A methionine lies on a strand in the middle of this binding site, offering a flexible, nonpolar side chain for a partner to settle against. It belongs to our target, a stress-response A/B barrel domain-containing protein from Coleophoma.

Target sequence: MADGKVIRVTMFKIPSKADQETILANYLTLSKTQLKDGKPYILSLEAGVAEDDPRSQGFTIVAKSVFKNMDDMKYYDTECAAHEKLKVGNKALGVEGLMTVFYSPSVVAGSA

Starting minibinder, 73 residues: GELRLTLKSVYDYEDKKGRERRVWEFDVVARKGGKEVTMNYELFHEPAEIKTAEEAAAKVKEDTAWFLAELLR

Here is the predicted structure of the unmutated complex.
Amino acid sequence: MADGKVIRVTMFKIPSKADQETILANYLTLSKTQLKDGKPYILSLEAGVAEDDPRSQGFTIVAKSVFKNMDDMKYYDTECAAHEKLKVGNKALGVEGLMTVFYSPSVVAGSA
Amino acid sequence: GELRLTLKSVYDYEDKKGRERRVWEFDVVARKGGKEVTMNYELFHEPAEIKTAEEAAAKVKEDTAWFLAELLR
């Protein structure tokens, strides 16, 4: 998990519950159609509704994607046709804000 | 601490419900005590609500302030 992987987290302020359901469906479509050089390349993709907590600061949807390296993350960011389709679909929704962070894990811990 | 917002793009579009929307995209870099946090923020709104880059930057600062403070702690 720590061997050059890049994690991307995107958080959305989407107040409408119906729009929240739609963006999750759009992420599911992304998961099924993402390709680089004709092959799936995203190692992991998870998206969900943020739990009710004041620390969420009005962000209601969180998506996490994992890439094997920075080149793949940058491909996702600017070249991936499936990601472009997601971005176009998201523009139809009542998004108020979108925050993106990406990083390489420095600390990896778990029950192993 | 230092905070730098760099405007990357601004554009308008019409959503499926016929509403005009404006998006301001910023790269946000914050530094404190040798730590640096970077993120990209896109602010979506109706065009009449925010008309200048200064207004957009102020709103982006407001929307990101809590997370930047936590990340730099």

Every structure and binding effect here is inferred by computation, not observed in an experiment.

That methionine is the target's M99, and binder residues M39, Y41, T64 and F67 gather around it. The binder's third strand pairs, backbone to backbone, with target E96, L98 and T100. Its first strand lies against target K91 and A92, while its helix reaches K13, R55 and Q57. Each candidate is made from the running best and compared with it.

## Position 44

Does F to N at position 44 give the target a stronger partner than the starting design? No, a far weaker one is predicted. On the third strand, F44 rests against target V95 and E96 and makes a backbone hydrogen bond with E96. With asparagine, no reliable pose emerges, perhaps because a small polar group cannot replace the ring's packing.

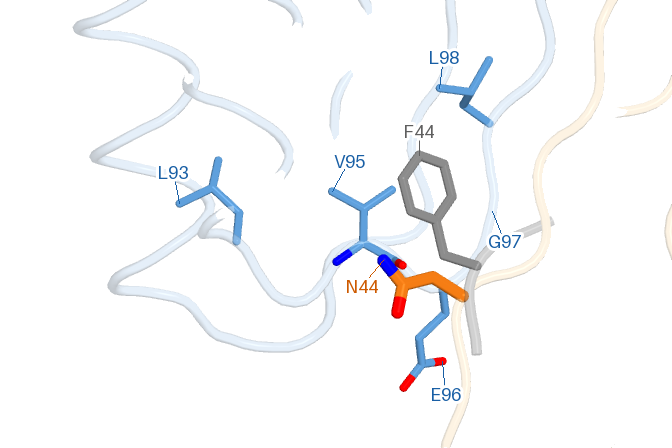
F to N at position 44 near target V95 and E96, with the old side chain gray, the new one orange and target residues blue. Here and below, any dashes link polar atoms that lie close in one sampled model; the text goes by what most predictions agree on, which may be fewer bonds.

## Position 66

Stronger or weaker: which word fits W to Y at position 66? Stronger, by prediction, and this becomes the running best. Both rings lean from the helix against target R55 and Q57. The smaller, hydroxyl-bearing tyrosine may suit these polar neighbours, though the contacts alone don't explain the gain.

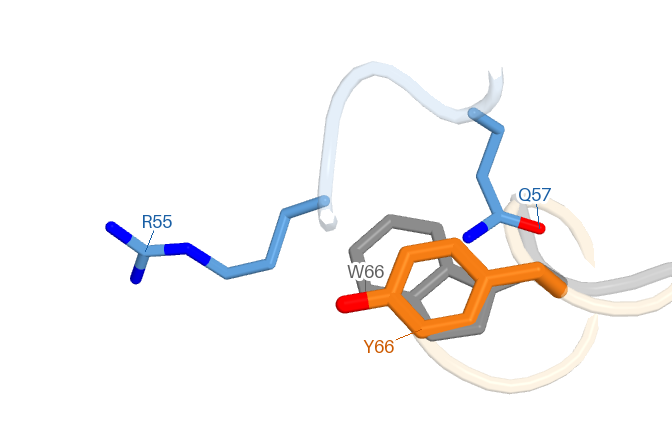
W to Y at position 66, with target R55 and Q57.

## Position 42

Should E to M at position 42 be avoided? Yes, predicted binding drops. Either residue on the third strand touches target L98 and hydrogen-bonds to its backbone, so the contacts leave the loss unexplained.

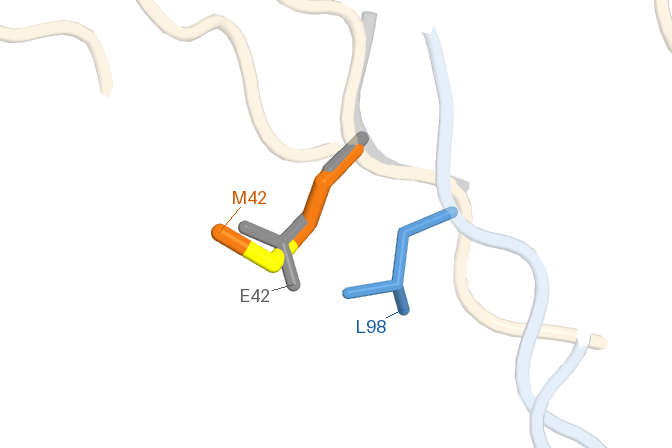
E to M at position 42, with target L98.

## Positions 13 and 42

True or false: Y to W at position 13, with E to K at position 42, strengthens binding? False; modelled binding gets much weaker. Y13, on the first strand, lies against target K91, and E42 against L98, but the candidate has no dependable placement. The larger ring, the reversed charge or both could be responsible.

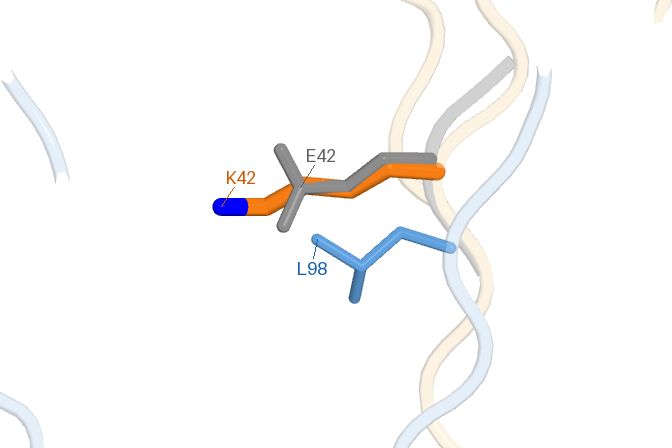
E to K at position 42, with target L98.

## Position 42 again

Could E to I at position 42 make a stronger partner? No, the computed partner is far weaker. Where glutamate pairs with target L98, isoleucine leaves the whole pose uncertain. Isoleucine generally suits strands, so the missing carboxylate may matter more than strand preference.

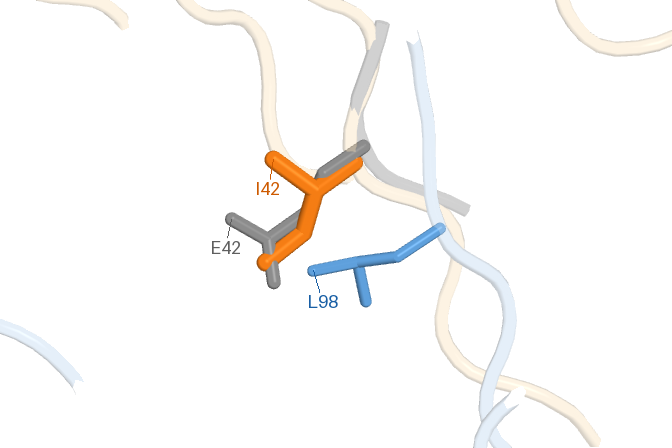
E to I at position 42, with target L98.

## Position 39

Which way does binding go with M to F at position 39, stronger or weaker? Weaker, the prediction says. In the running best, this third-strand methionine touches target M99. Phenylalanine reaches V101 as well, but binder F67 loses contact with target M11 and M99. A rigid ring may gain its own contact at a neighbour's expense.

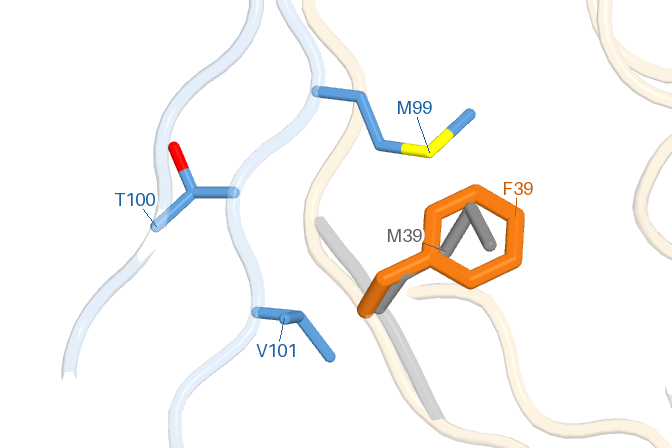
M to F at position 39, with target M99, T100 and V101.

## Position 45

Should we steer clear of H to R at position 45? No, it boosts predicted binding and joins the running best. Histidine, on the third strand, has no lasting contact with the target. Arginine hydrogen-bonds to the backbone of target E96, plausibly thanks to its longer reach, and binder M39 regains its starting contact with V101.

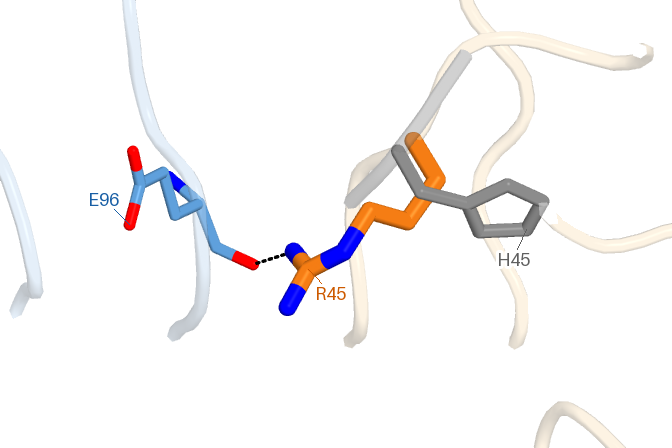
H to R at position 45, with target E96.

## Position 63

True or false: D to N at position 63 strengthens binding? False; computed binding falls sharply. D63, on the helix, forms a salt bridge with target K13, and with asparagine no trustworthy complex appears. The two side chains are nearly the same size, which points to the charge as what matters.

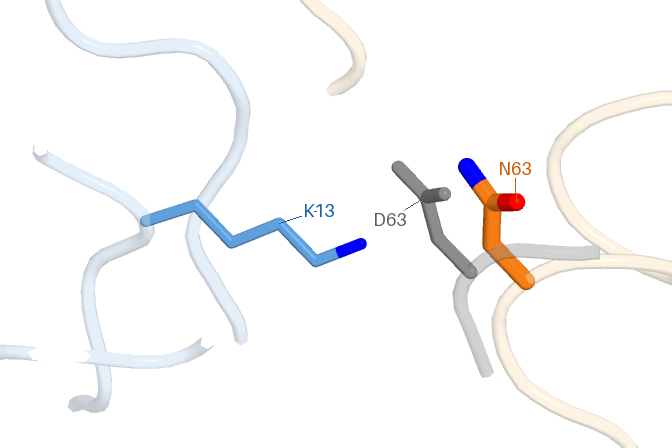
D to N at position 63, with target K13.

## Positions 43 and 45

Do L to Y at position 43 and R to F at position 45 give the target a stronger partner? No, a much weaker one is expected. On the third strand, L43 only grazes target E96, while R45 bonds to its backbone. Phenylalanine's side chain cannot make that bond, but with two mutations and no convincing pose, we cannot divide the blame.

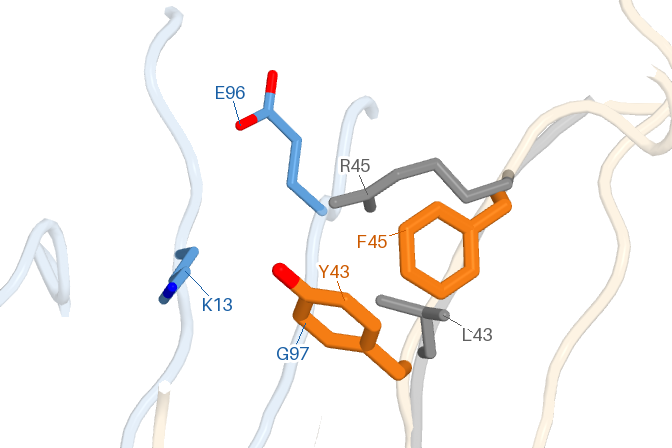
L to Y at position 43 and R to F at position 45, with target K13, E96 and G97.

## Positions 42 and 66

Pick the word for E to Y at position 42 with Y to W at position 66: stronger or weaker? Weaker by a wide margin, as modelled. E42 meets target L98 and Y66 meets R55 and Q57, whereas the candidate cannot be placed reliably. It undoes an earlier gain and removes the glutamate, so both mutations may contribute.

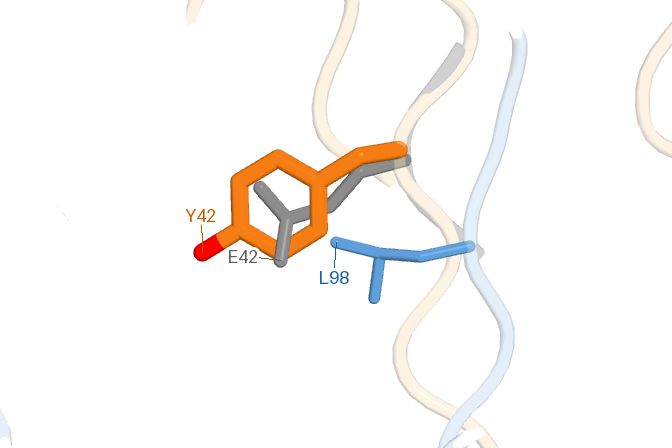
E to Y at position 42, with target L98.

## Positions 11 and 15

Should Y to Q at position 11, together with D to Q at position 15, be avoided? No, predicted binding improves, and both first-strand mutations enter the running best. Q11 hydrogen-bonds to target K91, where tyrosine simply rests against it. D15 hardly reaches K91, but Q15 bonds to the backbone of K91 and L93. Binder K16 loses its contact with target A92. Glutamine's amide can both donate and accept hydrogen bonds, which probably suits this helix end, though neither mutation can claim the credit alone.

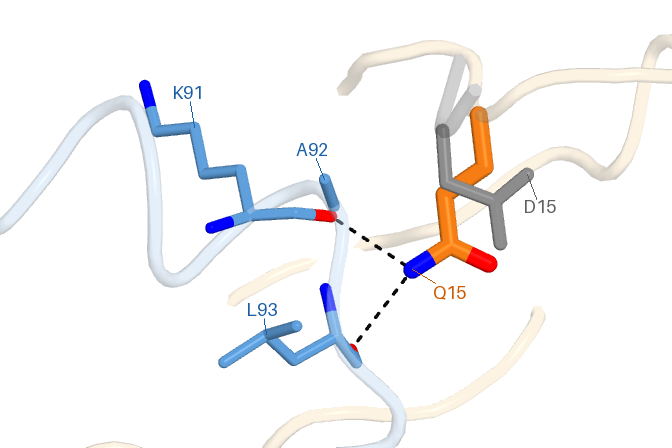
D to Q at position 15, with target K91, A92 and L93.

## Position 42 in a new setting

True or false: E to M at position 42 now strengthens binding? False; it is again predicted to weaken. The contacts with target L98 persist, while binder Q15 loses its bond to the K91 backbone and leans on A92. That shift may contribute to the loss.

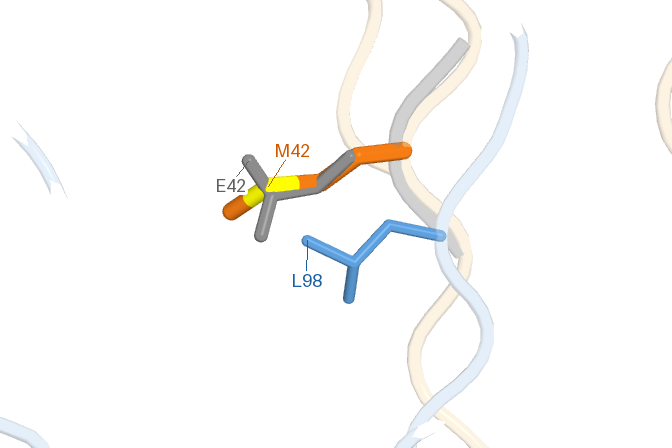
E to M at position 42, beside target L98.

## Position 39 again

Can M to L at position 39 give the target a stronger partner? No, an equivalent one by computation, so methionine stays. Leucine, similarly sized and nonpolar, keeps the contacts with target M99 and V101. Binder T64 loses touch with M99 at no apparent cost.

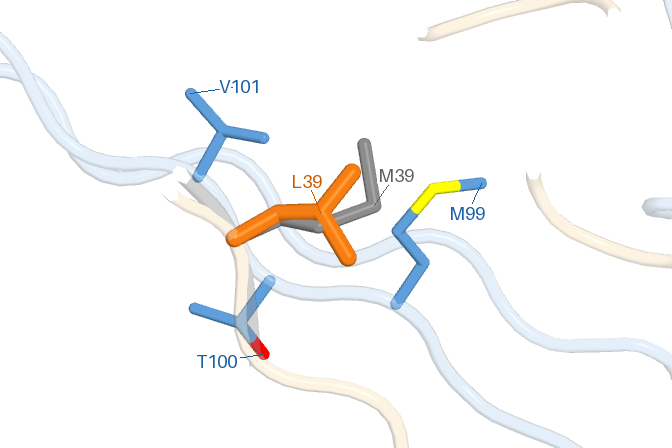
M to L at position 39, with target M99, T100 and V101.

## Positions 23 and 39

Stronger or weaker for V to A at position 23 plus M to L at position 39? Neither; predicted binding is about equal, and the running best stands. Leucine again covers target M99 and V101. Position 23, on the second strand, has no persistent target contact with either side chain, which may explain why trimming it changes little.

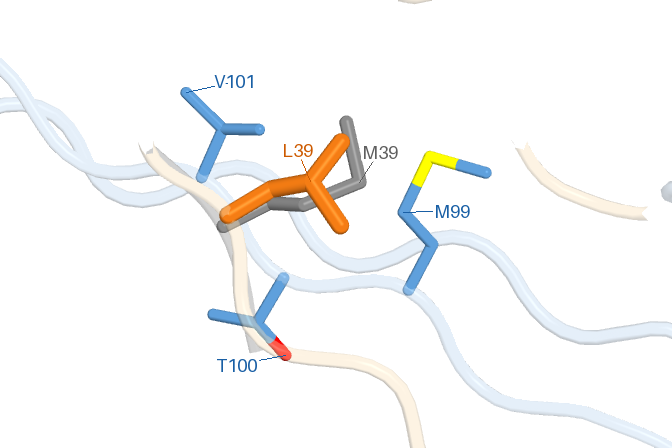
M to L at position 39, beside target M99, T100 and V101.

## Positions 42 and 44

Is E to Y at position 42 with F to L at position 44 a pair to avoid? Yes, modelled binding drops steeply. Both positions keep their packing and backbone bonds along target V95, E96 and L98. Binder R21 gains a bond to the target's L93 backbone, while T64 leaves M99. These modest shifts don't account for so large a loss.

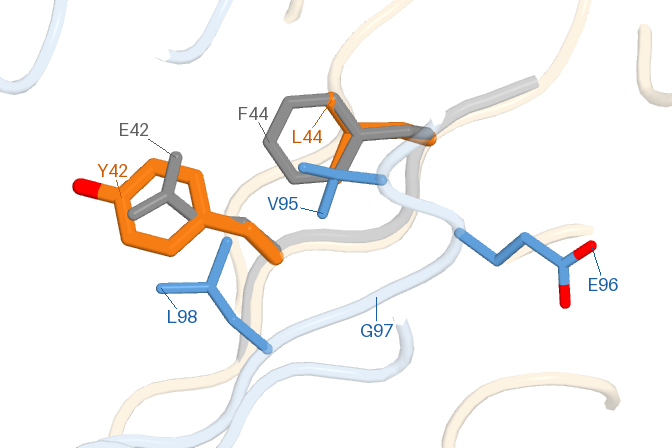
F to L at position 44 and E to Y at position 42, with target V95 through L98.

## Positions 15 and 44

True or false: Q to N at position 15 with F to Y at position 44 strengthens binding? False; expected binding gets weaker. Y44 preserves the contacts with target V95 and E96, but N15 merely brushes K91, losing the bonds to the K91 and L93 backbone. Asparagine may be too short, although the tyrosine could also carry a cost.

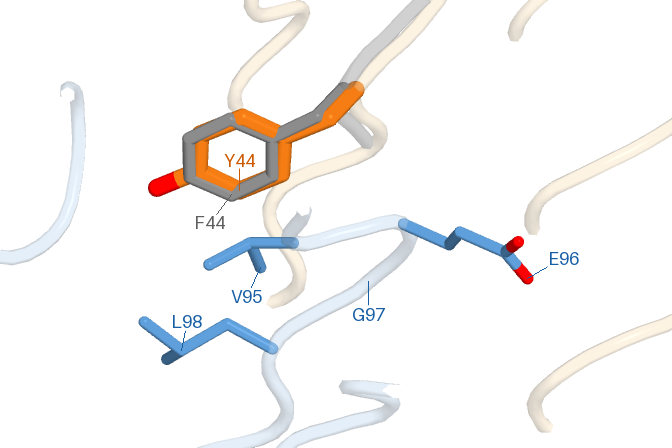
F to Y at position 44, with target V95 through L98.

## What does this target want?

The overall best carries Y to Q at position 11, D to Q at position 15, H to R at position 45 and W to Y at position 66. It is predicted to bind far better than the start, with a confidently modelled interface.

Final sequence: GELRLTLKSVQDYEQKKGRERRVWEFDVVARKGGKEVTMNYELFREPAEIKTAEEAAAKVKEDTAYFLAELLR

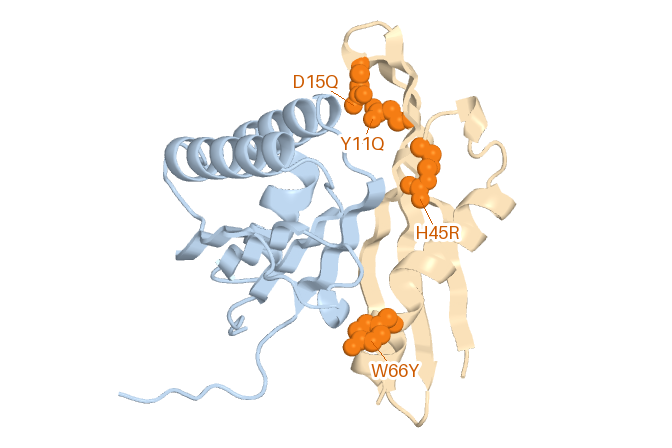
The final complex, with the target pale blue, the binder pale orange and side chains that differ from the start as orange spheres.

The predictions favor a binder strand paired with target E96 through T100, carrying phenylalanine at 44 and glutamate at 42, though the contacts don't reveal why glutamate is preferred. Around target M99, they favor methionine or leucine at 39, alongside Y41 and F67, which no candidate varies. Polar groups complete the interface: aspartate at 63 for target K13, tyrosine at 66 for R55 and Q57, arginine at 45 for the E96 backbone, and glutamines at 11 and 15, taken together, for K91 and L93.

They argue against removing the negative charge at 42 or 63, and against phenylalanine at 39 or asparagine at 44.